The target was a HalOD1 output domain-containing protein from Halobacteriaceae archaeon GCM10025711. Its binding site was a largely helical, nonpolar patch bordered by charged residues, most of them acidic.

Target sequence: MTESSDEGAVESSRETYTTHHDMSADDVSVSVVMAVAAVAGVDPSDLRERLSDVVDPDGLDTIFRPQEDGTSRTDGHVAFPFLGYEVTVFADGTITVTPTDETD

The starting design was an 85-residue minibinder: SYYFNRLLKFLRKLGPVTEERARKAWNVFLAHSGGDPEKALEKAVRIFRFMARLVKNDPDMTDEEKMDYIIERGMDVVKILYPLQ

All structures and binding effects described here were inferred by computation, not observed in experiments.

The first candidate, Y82F, removed the hydroxyl of binder Tyr82, a loop residue that lay against target Asp58 and hydrogen-bonded to it. The replacement was predicted to impair binding. No reliable complex was obtained, which suggested that the hydrogen bond helped to position the loop.

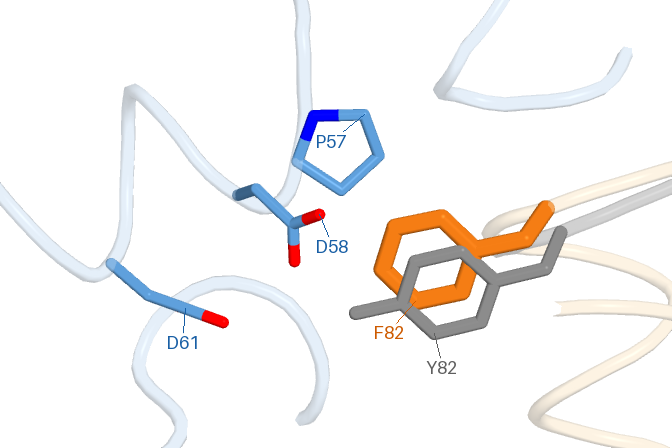
Y82F is shown with the old side chain in gray, the new one in orange and target Pro57, Asp58 and Asp61 in blue. Throughout, dashed lines are the polar contacts of just the one model drawn; the text counts only contacts that most of the models share.

L54R altered binder Leu54 in helix 3, which only grazed target Met34. This candidate ranked higher than the starting design and became the current lead. Arg54 rested against Met34, probably using its long aliphatic stem while bringing a positive charge to an acidic neighborhood.

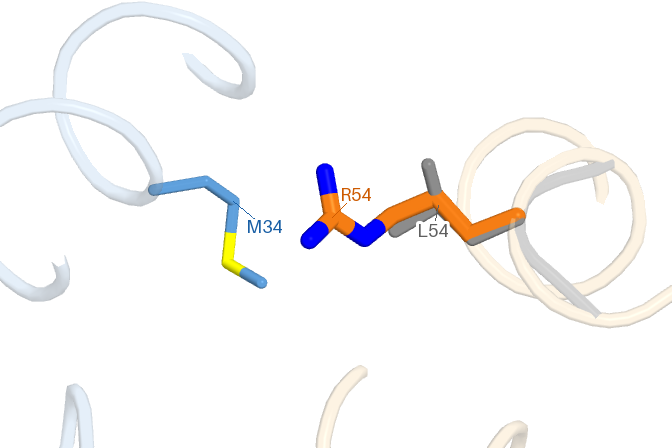
L54R is shown beside target Met34.

L81A+Y82D changed both Tyr82, the partner of target Asp58, and binder Leu81 in helix 4, which nestled among target Ser29, Val33, Leu51 and Pro57. The pair was computed to be highly unfavorable. The binder could not be placed with confidence. Lost nonpolar packing and repulsion from Asp58 were both plausible causes.

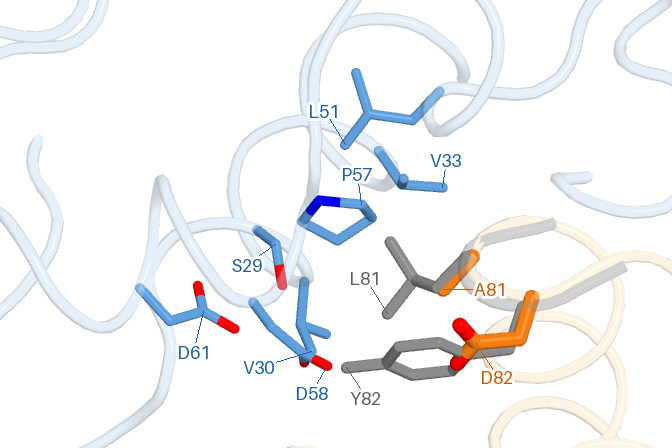
L81A+Y82D is overlaid on the earlier design's pose, near target Ser29, Val33, Leu51, Pro57 and Asp58.

M51R put arginine in place of binder Met51, a helix 3 residue in contact with target Met34. The modelled interaction got weaker. No dependable pose emerged, perhaps because a charged group was poorly accommodated on this nonpolar surface.

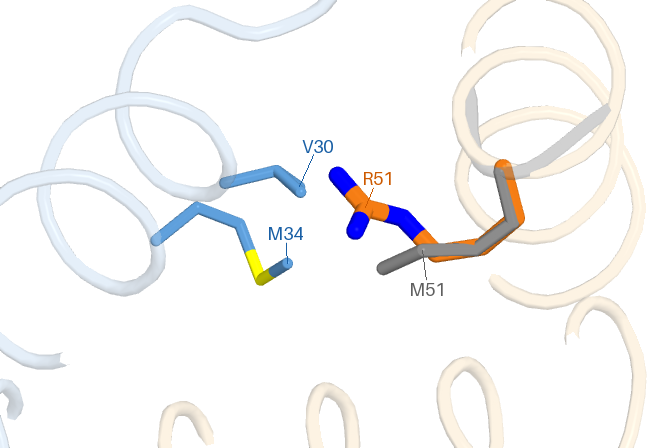
M51R is overlaid on the earlier design's pose, with target Val30 and Met34.

M51F exchanged the same methionine, next to target Met34, for an aromatic residue. It was predicted to improve binding and was carried forward. Phe51 reached both Val30 and Met34 of the target, while binder Arg54 lost its contact with Met34. The broad ring probably covered the patch more fully than methionine had.

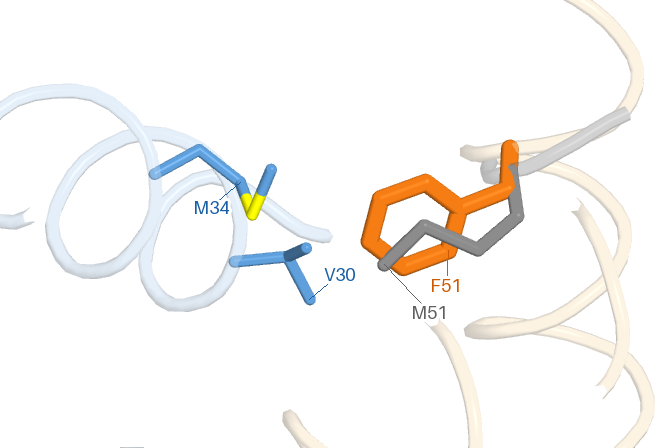
M51F is shown with target Val30 and Met34.

V77W+P83N replaced binder Val77, which met target Val30 from helix 4, and binder Pro83, a loop residue lying against target Arg50. The candidate ranked far lower than the current lead and had no well-defined binding mode. Tryptophan may have crowded the interface, or losing proline may have loosened the loop; neither replacement was tested alone.

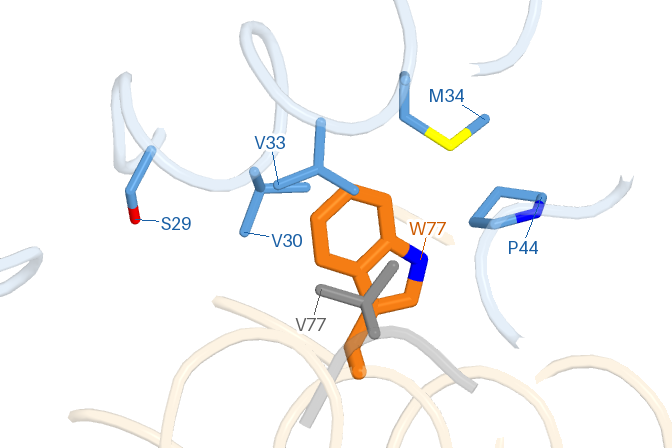
V77W is shown among target Ser29, Val30, Val33, Met34 and Pro44.

F51Y added a hydroxyl to the binder ring that covered target Val30 and Met34. This was predicted to be severely damaging. No trustworthy complex resulted, possibly because the hydroxyl would have been buried without a partner, an explanation consistent with the result for arginine here.

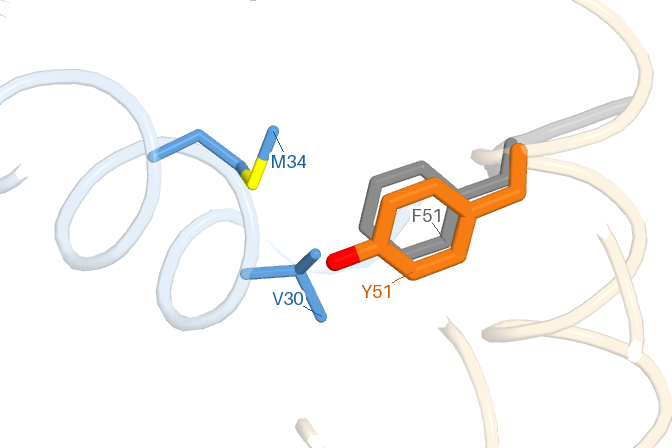
F51Y is shown next to target Val30 and Met34.

R54I+D76Q changed binder Arg54, by then only brushing target Ser31, and binder Asp76 in helix 4, which touched target Ser45. The combination was computed to be unfavorable. Ile54 made no persistent contact, and Gln76 stayed against Ser45. Elsewhere, binder Arg73 gained a salt bridge to target Asp43, and binder Arg46 was no longer near the like charge of target Arg65. Both shifts looked helpful, so the contacts did not explain the result.

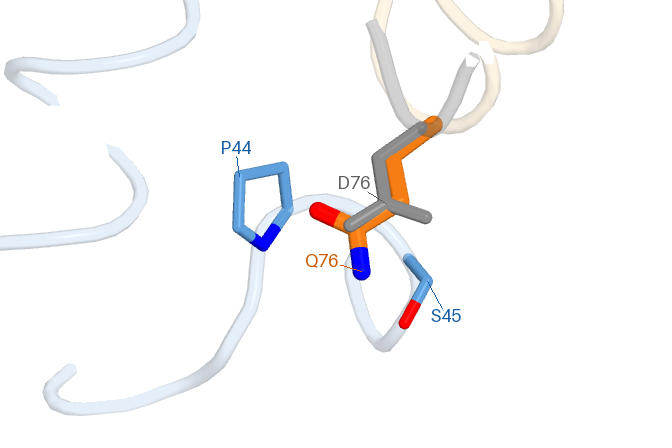
D76Q is shown with target Pro44 and Ser45.

R46D reversed the charge of binder Arg46 in helix 3, which sat close to target Arg65 in the current lead. The modelled interaction became much weaker. Asp46 lay near target Asp27, trading one like-charge pairing for another. A negative charge probably suited this mainly acidic rim less well than a positive one.

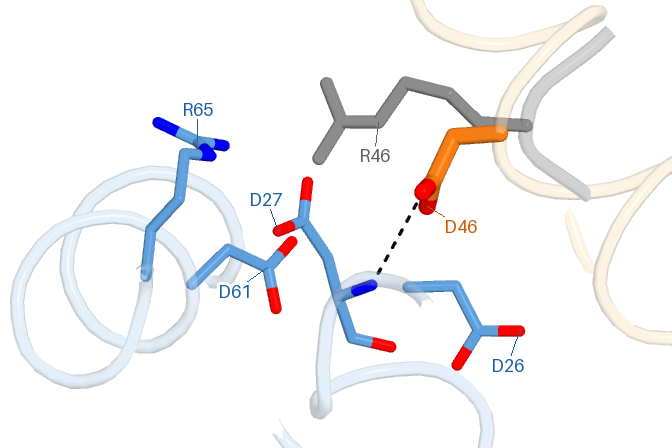
R46D is shown with target Asp26, Asp27, Asp61 and Arg65.

L81F enlarged binder Leu81, then in contact with target Ser29, Val33 and Leu51. The replacement was predicted to impair binding greatly. The binder's placement became uncertain, and a likely explanation was that the rigid ring did not fit the space occupied by leucine.

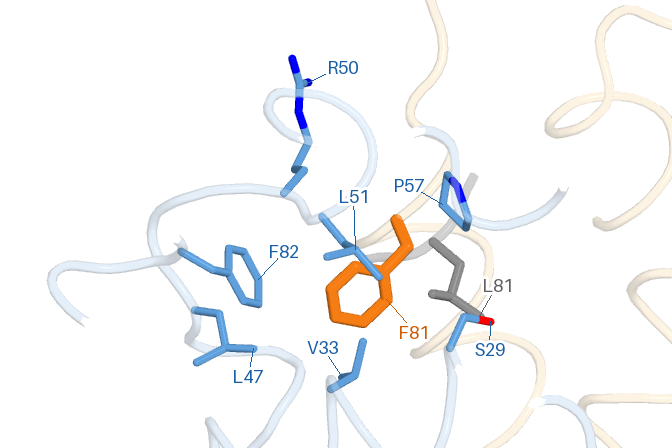
L81F is shown among target residues including Ser29, Val33, Leu47, Leu51 and Pro57.

R53W placed tryptophan at binder Arg53, a helix 3 residue in marginal contact with target Ala25. This candidate ranked far lower and gave no reliable pose. So slight a contact hardly accounted for the loss, but Arg53 had formed a salt bridge with target Asp26 in the starting design, so its charge may have mattered.

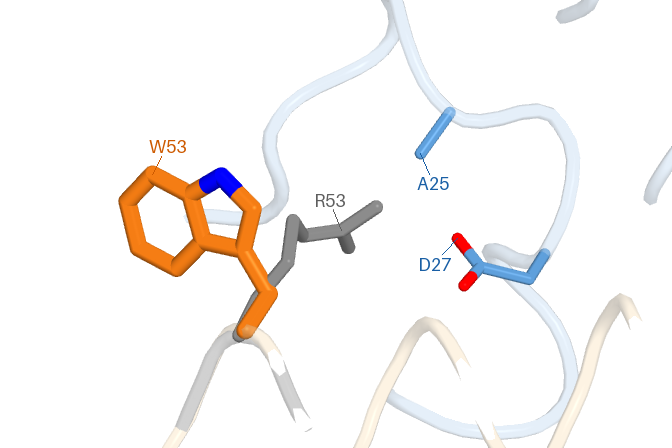
R53W is overlaid on the earlier design's pose, beside target Ala25 and Asp27.

L81G removed the binder side chain that sat against target Ser29, Val33 and Leu51. The change was computed to be strongly unfavorable, and no convincing complex formed. Glycine would leave a gap and could also destabilize the end of helix 4. Taken with L81F, this suggested a need for leucine's particular size and shape.

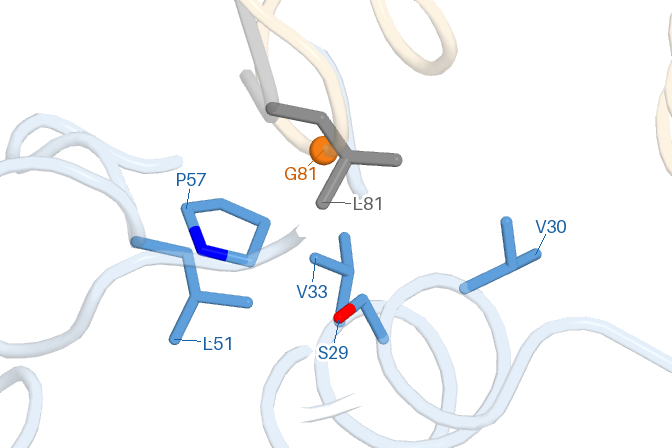
L81G is shown with target Ser29, Val30, Val33, Leu51 and Pro57.

F51L+R53K kept the nonpolar character of binder Phe51, on target Val30 and Met34, and the charge of binder Arg53, at the edge of target Ala25. Together the replacements were predicted to be very damaging. No pose could be assigned with confidence. Either the lost ring or the lost guanidinium group could have been responsible.

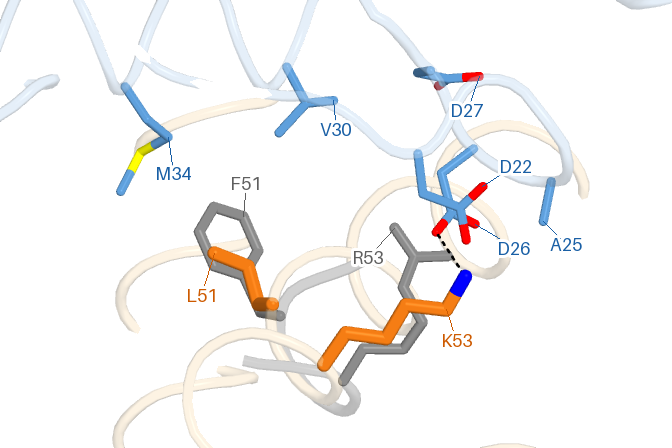
F51L+R53K is shown with target Asp22, Ala25, Asp26, Asp27, Val30 and Met34.

F51L alone removed the ring from target Val30 and Met34 while leaving binder Arg53 intact. It also ranked far below the current lead, again without a settled pose. Leucine was therefore sufficient for a large predicted loss, and the effect of R53K remained unknown. Being shorter than methionine and smaller than phenylalanine, leucine may have fallen short of the patch.

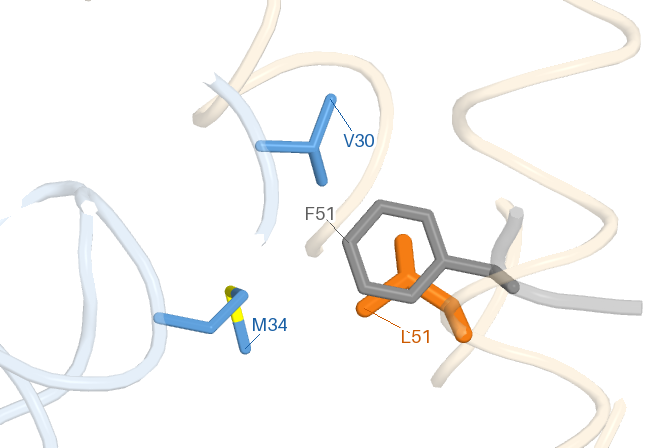
F51L is shown beside target Val30 and Met34.

K43R+D76S changed binder Lys43 in helix 3, which had no lasting target contact, and binder Asp76, which touched target Ser45. The modelled interaction got stronger, and this candidate became the current lead. Arg43 formed a salt bridge with target Asp58, and Ser76 remained against Ser45. Binder Arg73 also paired with target Asp43, and the backbones of binder Leu81 and target Ser52 formed a hydrogen bond. Arginine's reach and the removal of a negative charge near Asp43 may both have helped, although their contributions were not separated.

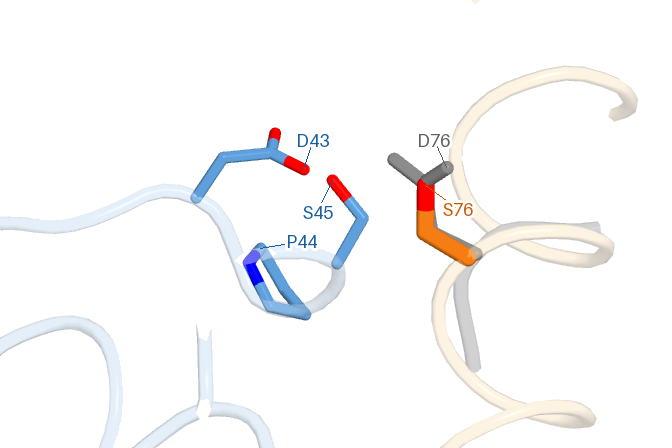
D76S is shown with target Asp43, Pro44 and Ser45.

I80A shortened binder Ile80 in helix 4, which contacted target Val33, Pro44 and Leu47 and shared a backbone hydrogen bond with target Leu51. The replacement was predicted to be advantageous and was retained. Ala80 gave up Leu47 but kept the other interactions. Binder Ser76 now hydrogen-bonded to target Asp43 and touched Pro44, while binder Val77 reached target Met34. The smaller side chain probably let helix 4 settle closer to the target.

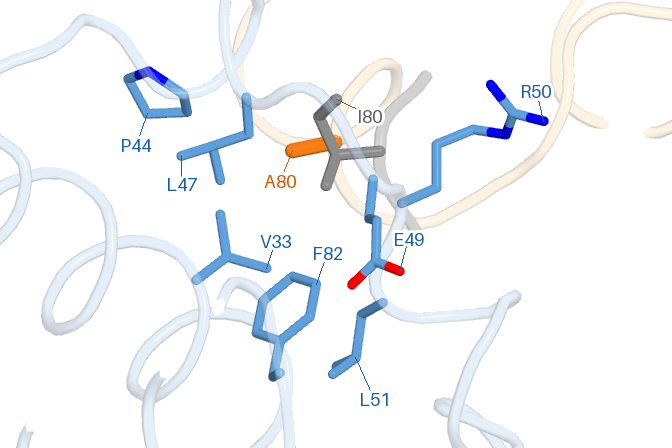
I80A is shown among target residues including Val33, Pro44, Leu47 and Leu51.

The best design overall carried K43R+M51F+L54R+D76S+I80A. It ranked far higher than the starting design, and its interface was predicted with confidence.

Final sequence: SYYFNRLLKFLRKLGPVTEERARKAWNVFLAHSGGDPEKALERAVRIFRFFARRVKNDPDMTDEEKMDYIIERGMSVVKALYPLQ

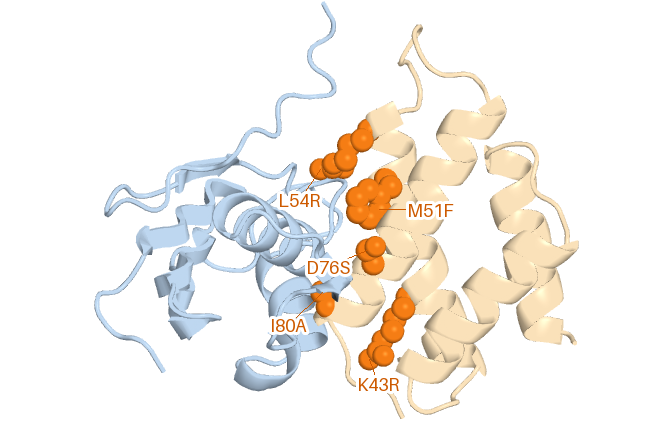
The final complex is shown with the target in pale blue, the binder in pale orange and the side chains that differ from the start as orange spheres.

The predictions favored a closely fitted nonpolar center. Binder Phe50, Phe51 and Val77 together covered target Val30 and Met34, Leu81 sat against target Ser29, Val33 and Leu51, and a small Ala80 appeared to permit close approach. The backbone at binder positions 80 and 81 hydrogen-bonded to target Leu51 and Ser52. Around this center, the preferred design met the target's aspartates with arginines and hydroxyls: binder Arg43 and Tyr82 at Asp58, Arg53 at Asp22 and Asp26, Arg54 at Asp26, and Arg73 and Ser76 at Asp43.

The predictions disfavored a polar group or leucine at binder position 51, phenylalanine or glycine at 81, aspartate at 46, tryptophan at 53 and loss of the hydroxyl at 82.